The nanobody studied here covers a patch of a DUF503 domain-containing protein from an Acidimicrobiia bacterium where a helix lies beside the edge of a β-sheet. The edge strand offers backbone hydrogen bonds, nonpolar side chains lie between strand and helix, and charged residues border the patch.

Target sequence: MDARALEVGLRLSNVHSLKAKRSVVRHVITDLHKAFPHIGIAEVDHQDQWQRATLGLALVAQRPGMLDRVTQEITRFLDRRPDVELLSIAAAYLDPEA

Starting nanobody: QVQLQESGGGLVQAGGSLRLSCAASERISRLFILGWFRQGPGKEREFAAAISWPGDRTYYADSVKGRFTISRDNDKNTVYLQMNSLKPDDTAVYYCAASHTFYYRLRDSPENYDYWGQGTQVTVSS

Backbone model:
């Protein structure tokens, strides 16, 4: 069993209130859960900024390479969205062999 | 402790080609960005090219665009820099660099790369 944490930095350039930001972030999280029903998702930083959001994602897989595939799919999913811009993506892993 | 080892440097005449290799000590899928920087005599390191693992995107400095091609082989944990149409101004020590964090707009900044190779010399004679 392997686990990976992703930290994803996003920009929300057309957002002008915290309420508007929270709505966009909620929709992104909902769409991620629909597309990847087994990942854990939380906003983990920048909660008080209108144009930034940081999402923490938790991925678990049983086979080598499945974490890699899901990571690539999540990245493409976010990159195709018009409502957010990817600023950064970082991996931390909880692989016992790491 | 990611280790990066460059190879493939040497002396070449202007107009020639070289291919640099960078072997990584861990899976490239854990290195979200790998790139090449170069440092000419008396200059600061400057960005040449990078390849992201997420999204499989490539990036080039304007000075090398169209002449250099970055690619990777995940099975060999190796990134390549194919350098064509070399000019004397390309003479530099070329460094491989990598990080677990990919900053989409700041990929050309050396401070955003955590791991560095020892460098390989490329000399282009006129």
């Amino acid at each position: 069993m392997d686990a990976r944490a992703l930290e994803v930095g996003l920009r929300l350039s057309n957002v002008h209130s915290l309420k508007a930001k929270r709505s966009v972030v909620r929709h992104v999280i909902t769409d991620l859960h629909k597309a990847f029903p087994h990942i854990g998702i939380a906003e983990v930083d920048h909660q008080d900024q209108w144009q930034r959001a940081t999402l923490g994602l938790a991925l678990v897989a049983q086979r080598p390479g499945m974490l890699d595939r899901v990571t690539q799919e999540i990245t493409r999913f976010l990159d195709r969205r018009p409502d957010v811009e990817l600023l950064s993506i970082a991996a931390a892993y909880l692989d016992p062999e790491a | 402790q990611v280790q990066l080892q460059e190879s493939g440097g040497g002396l070449v005449q202007a107009g020639g080609s070289l291919r640099l290799s960078c072997a990584a000590s861990e899976r490239i899928s854990r290195l979200f960005i790998l790139g090449w920087f170069r440092q000419g005599p008396g200059k600061e390191r400057e960005f040449a090219a990078a390849i992201s693992w997420p999204g499989d995107r490539t990036y080039y400095a304007d000075s090398v665009k169209g002449r250099f091609t970055i690619s990777r082989d995940n099975d060999k944990n190796t990134v390549y820099l194919q350098m064509n149409s070399l000019k004397p101004d390309d003479t530099a020590v070329y460094y491989c660099a990598a990080s677990h964090t990919f900053y989409y707009r700041l990929r050309d900044s050396p401070e955003n790369y955590d791991y560095w190779g020892q460098g390989t010399q490329v000399t282009v004679s006129s």

All structures and binding effects below, however plausible, are computed rather than measured. Numbering is sequential along each chain, without an antibody scheme, and residues belong to the nanobody unless marked as the target's.

At the start, the third binding loop, CDR3, runs along the edge strand, with residues 100, 102 and 104 making backbone hydrogen bonds to target A91, I89 and L87. CDR2 faces the helix, and F32 of CDR1 rests against the sheet. Each variant is made from, and compared with, the best design so far: the current lead.

## Variant 1: G55L/Y104F

G55 hydrogen-bonds through its backbone to target Q72, while Y104 lies along target L86 to I89. What happens when one gains a side chain and the other loses a hydroxyl?

Result: The pair is predicted to improve binding and becomes the current lead. L55 rests against target T75, R76 and D79, and F104 keeps its strand contacts while reaching target T75. Better coverage of the helix probably helps, though neither substitution is tested alone.

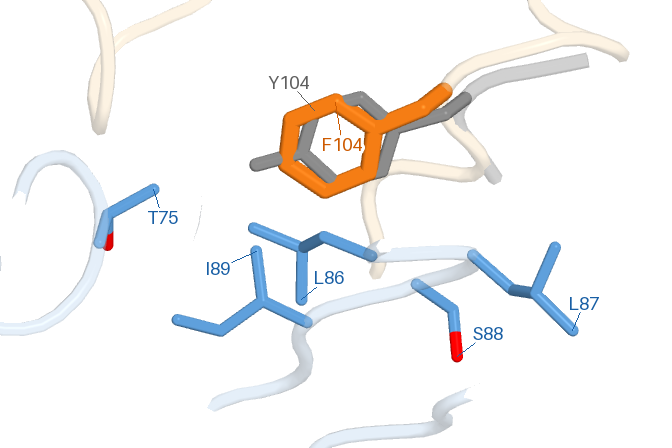
Y104F beside target T75 and L86 to I89, with the old side chain gray, the new one orange and target residues blue. Here and below, any dashes link polar atoms that lie close in one sampled model; the discussion ignores those that don't recur across predictions.

## Variant 2: H100Y/F102V/L106E

H100 and F102 pair with the target strand through their backbones, and L106 has no consistent contact. How does CDR3 take three new side chains?

Result: This variant outperforms in silico, and all three substitutions carry forward. The backbone bonds persist, Y100 meets target Y93, and D56 now bonds to target Q72 and R76. The added aromatic contact may contribute, but its share is unknown.

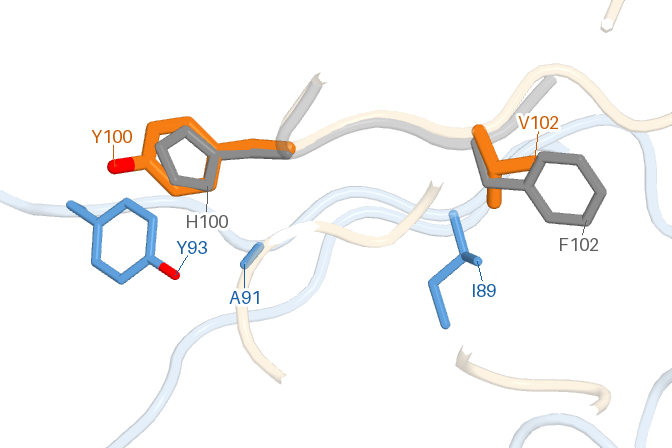
H100Y/F102V with target I89, A91 and Y93.

## Variant 3: W53L/Y100N

In CDR2, W53 covers target D68, T71 and Q72, while Y100 leans on target Y93. Does removing both aromatic side chains matter?

Result: Predicted binding is about the same, so the current lead stays. L53 only grazes target Q72, and N100 keeps just its backbone bond. New contacts from R27, S29 and R105 may offset the losses, or the substitutions may cancel each other.

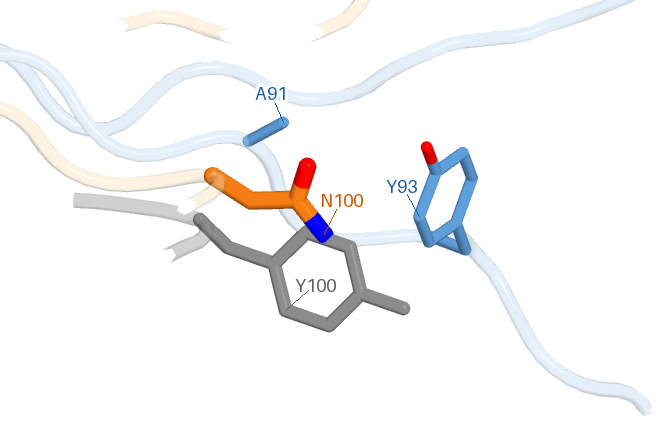
Y100N with target A91 and Y93.

## Variant 4: L55Y

L55 sits on the helix against target T75, R76 and D79. How does a larger, aromatic side chain fare there?

Result: The variant is predicted to bind worse. Y55 merely skims the helix, and R27 and S29 lose their bonds to target D68. A rigid ring may fit this surface less well than leucine and shift the neighboring loop.

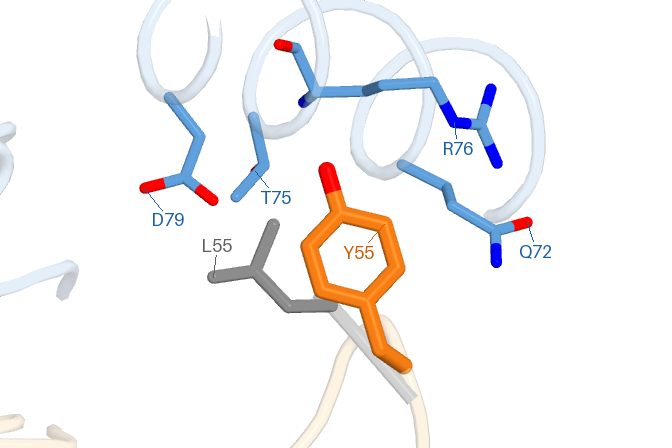
L55Y with target Q72, T75, R76 and D79.

## Variant 5: R27F/S29K/F104Y

In CDR1, R27 forms a salt bridge and S29 a hydrogen bond with target D68; F104 lines the edge strand. What comes of moving the positive charge to 29 and restoring the hydroxyl at 104?

Result: The variant performs about equally in silico and is not kept. F27 has no lasting contact, but K29 takes over the salt bridge, which may compensate. Y104 preserves the backbone bond to target L87.

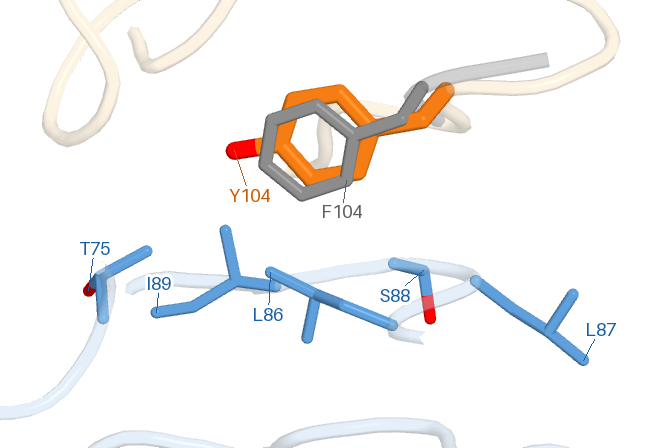
F104Y with target T75 and L86 to I89.

## Variant 6: P54G/D56L

P54 touches target T75 and I89, and D56 bonds to target Q72 and R76. What if this loop becomes more flexible and less polar?

Result: The modelled interface deteriorates. Both new residues make only glancing contact, and W53 loses its backbone bond to target Q72. Losing proline's rigidity, aspartate's salt bridge or both could be responsible.

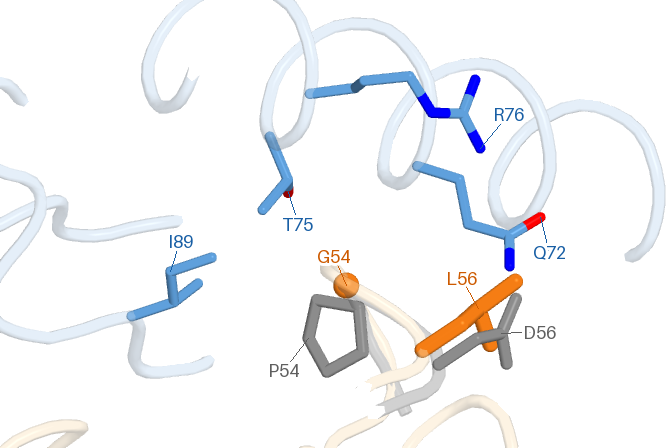
P54G/D56L with target Q72, T75, R76 and I89.

## Variant 7: R27Y/L55Y

R27 pairs with target D68, and L55 lies farther along the same helix. What does tyrosine do at both positions?

Result: It underperforms the current lead in silico. Y55 touches target T75 and R76 and hydrogen-bonds to the latter's backbone, but CDR1 loses its bonds to target D68. As with L55Y alone, the cost may include a loosened CDR1.

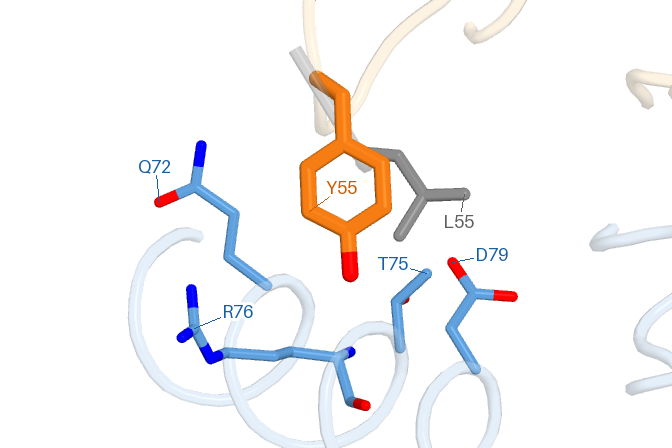
L55Y in this double substitution, with target Q72, T75, R76 and D79.

## Variant 8: W53I

W53 spreads over target D68, T71 and Q72, with a backbone hydrogen bond to the last. What follows from a smaller, branched side chain?

Result: W53I is predicted to improve binding and joins the current lead. I53 hardly reaches target Q72 and D56 loses its bonds, while S29 fits closer to target D68 and R30 gains a backbone bond to target Y93. These contacts do not clearly explain the gain; perhaps less bulk lets CDR1 settle.

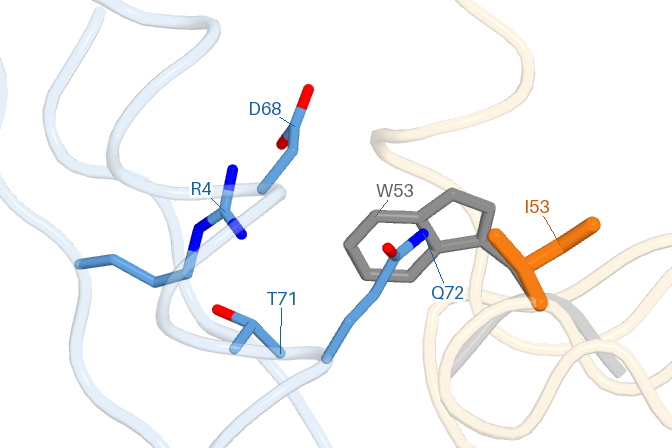
W53I with target R4, D68, T71 and Q72.

## Variant 9: S29N/R30M/F32W

S29 bonds to target D68, R30 touches target Y93, and F32 nestles among target L6, T71, I89 and A91. How does this remodelling of CDR1 play out?

Result: The variant is predicted to bind far worse. W32 keeps the same neighbors and M30 still touches target Y93, but both the hydrogen bond from 29 and the R27 salt bridge to target D68 vanish. That loss, or crowding by tryptophan, could explain the drop.

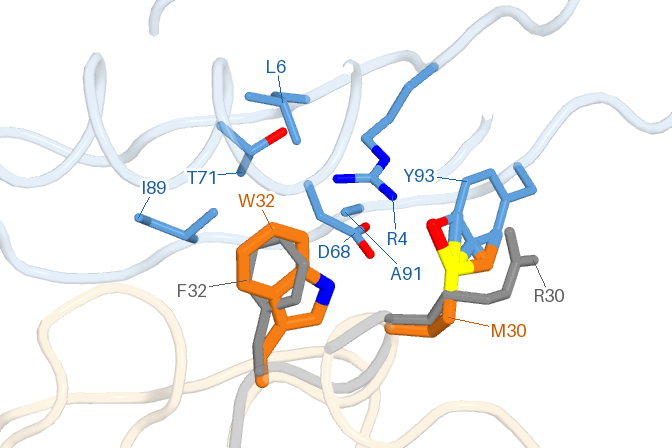
R30M/F32W among target R4, L6, D68, T71, I89, A91 and Y93.

## Variant 10: Y100E/V102D/F104Y

Y100, V102 and F104 supply the backbone pairing with the target strand. What is the effect of two acids and a hydroxyl here?

Result: The modelled interface deteriorates sharply. The backbone bonds survive, but positions 30 and 100 lose contact with target Y93. Since tyrosine at 104 seems tolerated in variant 5, the acids are the likelier cause: stripping water from a carboxylate beside a nonpolar surface is costly.

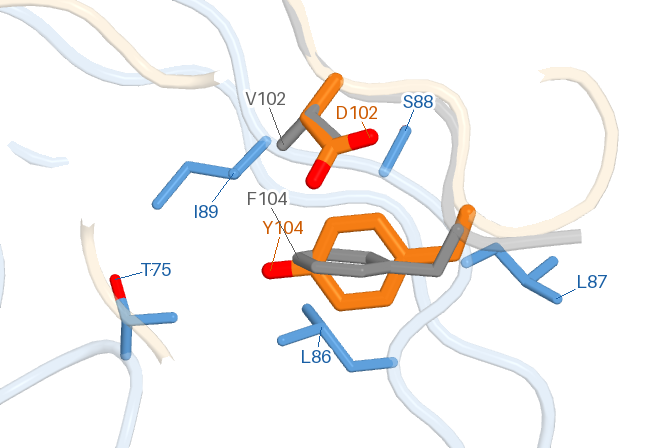
V102D/F104Y with target T75 and L86 to I89.

## Variant 11: R30S/R107T

R30 engages target Y93 and lies near the like-charged target R4, while R107 has no regular partner on the target. What happens without these two arginines?

Result: The design is predicted to bind better and becomes the current lead. S30 only brushes target R4 and D68, R27 gains contact with target P64, and F104 regains target I89. Relief of charge repulsion plausibly outweighs the lost contacts with target Y93, although R107T may also contribute.

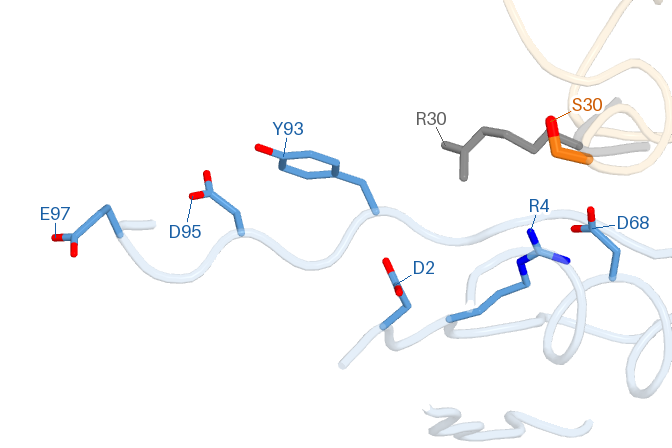
R30S with nearby target residues, including R4, D68 and Y93.

## Variant 12: L55N/V102Y

L55 covers part of the helix, and V102 bonds to the backbone of target I89. How do a polar amide and an aromatic ring compare?

Result: Together they are predicted to impair binding severely. Y102 adds side-chain contact with target I89, but N55 retains only a faint touch on target T75. Uncovering the helix is a likely cause, though a cost from Y102 cannot be excluded.

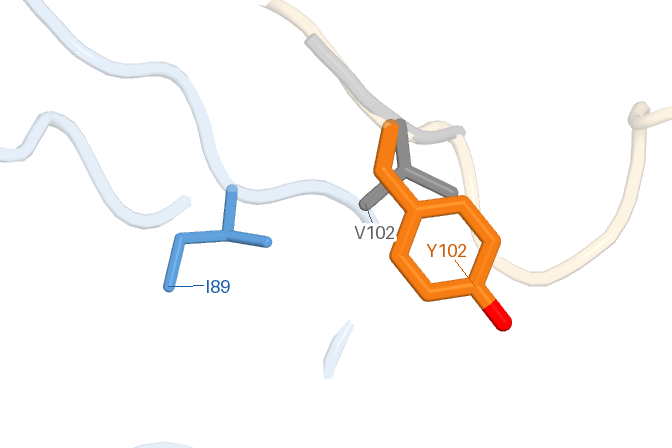
V102Y with target I89.

## Variant 13: L55R/R105M

L55 touches target T75, R76 and D79, while R105 forms a salt bridge with target E85 near target R11. What if the positive charge moves from 105 to 55?

Result: The variant underperforms by a wide margin in silico. Its placement on the target is too uncertain to read contacts from, so repulsion from target R76 and loss of the salt bridge remain conjectures.

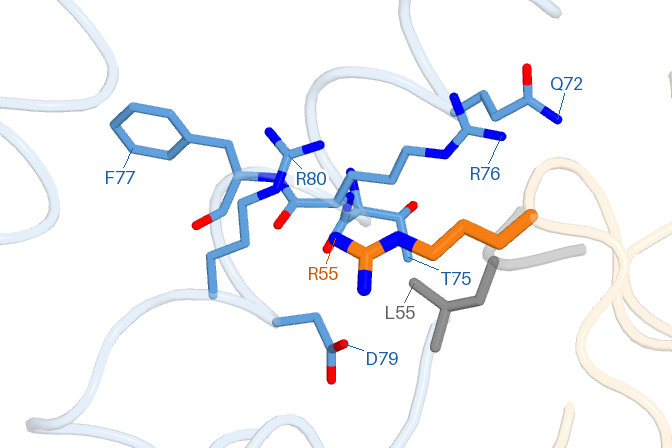
L55R, laid onto the earlier design's pose, with target Q72, T75, R76, F77, D79 and R80.

## Variant 14: L55F

Leucine's neighbors are still target T75, R76 and D79. Does a wholly nonpolar ring suit them?

Result: L55F is predicted to bind far worse. F55 keeps those neighbors and adds target L86, so the contacts do not explain the outcome. Together with L55Y, this suggests that shape matters here as well as hydrophobicity.

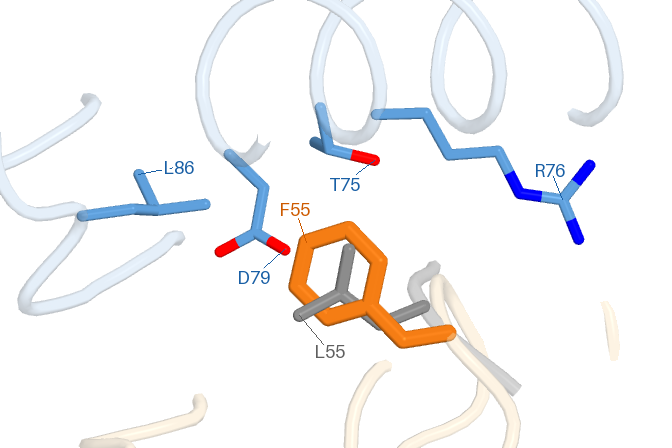
L55F with target T75, R76, D79 and L86.

## Variant 15: T101M/R105W

T101 rests on target A90, and R105 pairs with target E85. What do two bulky, uncharged side chains bring?

Result: They are predicted to impair binding. M101 still meets target A90, while W105 hydrogen-bonds to target E85 and lies against it and target L87. The added surface may not repay the lost salt bridge.

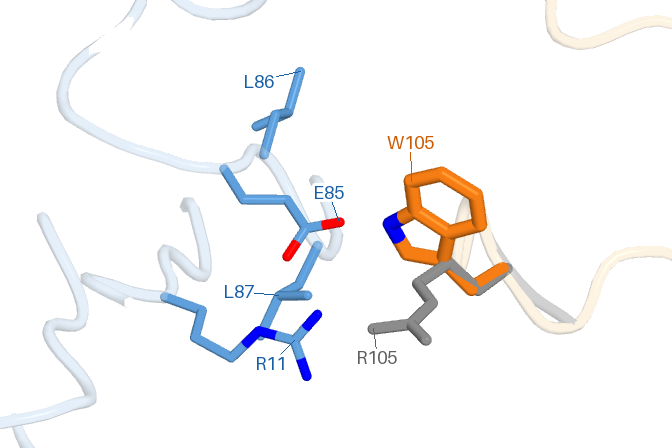
R105W with target R11, E85, L86 and L87.

## Variant 16: L55A/R105N

L55 lies on the helix, and R105 holds target E85. What changes when both are shortened?

Result: The modelled interface deteriorates. A55 scarcely reaches target T75, and N105 makes a hydrogen bond to target E85 in place of the salt bridge. Either loss could account for this.

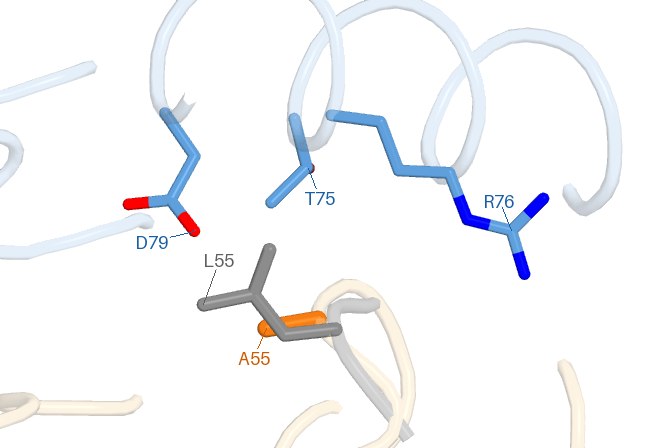
L55A with target T75, R76 and D79.

## What this target wants

The best design is variant 11, which is predicted to bind far better than the start and has a confidently modelled interface. It carries R30S/W53I/G55L/H100Y/F102V/Y104F/L106E/R107T.

Final nanobody: QVQLQESGGGLVQAGGSLRLSCAASERISSLFILGWFRQGPGKEREFAAAISIPLDRTYYADSVKGRFTISRDNDKNTVYLQMNSLKPDDTAVYYCAASYTVYFRETDSPENYDYWGQGTQVTVSS

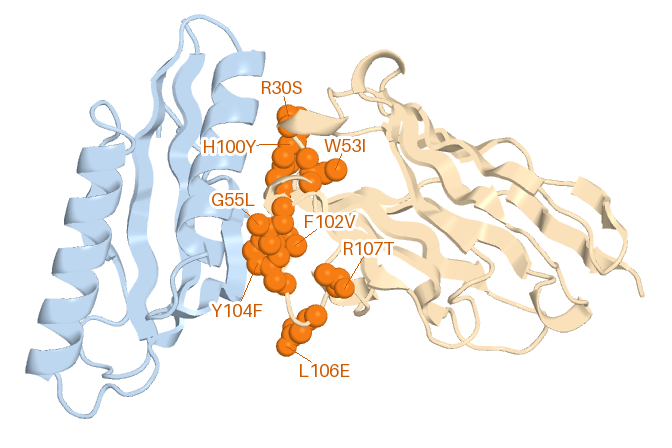
The final complex, with the target pale blue, the nanobody pale orange and side chains that differ from the start as orange spheres.

Along the edge strand, the predictions favor backbone pairing with target A91, I89 and L87 through uncharged, largely nonpolar residues: Y100, V102 and F104. Between strand and helix they favor keeping F32. On the helix they favor a medium-sized aliphatic side chain at 55, where every variant replacing leucine underperforms, alongside P54 and isoleucine rather than tryptophan at 53.

Around the rim, the favored design matches the target's acids, with R27 and S29 on target D68, R57 on target D79 and R105 on target E85, and places a small, neutral residue at 30 near target R4.

The clearest thing to avoid, according to the predictions, is an aromatic ring at 55. Combined substitutions also argue against small or polar residues there, acids at 100 and 102, and giving up the salt bridges to target D68 and E85.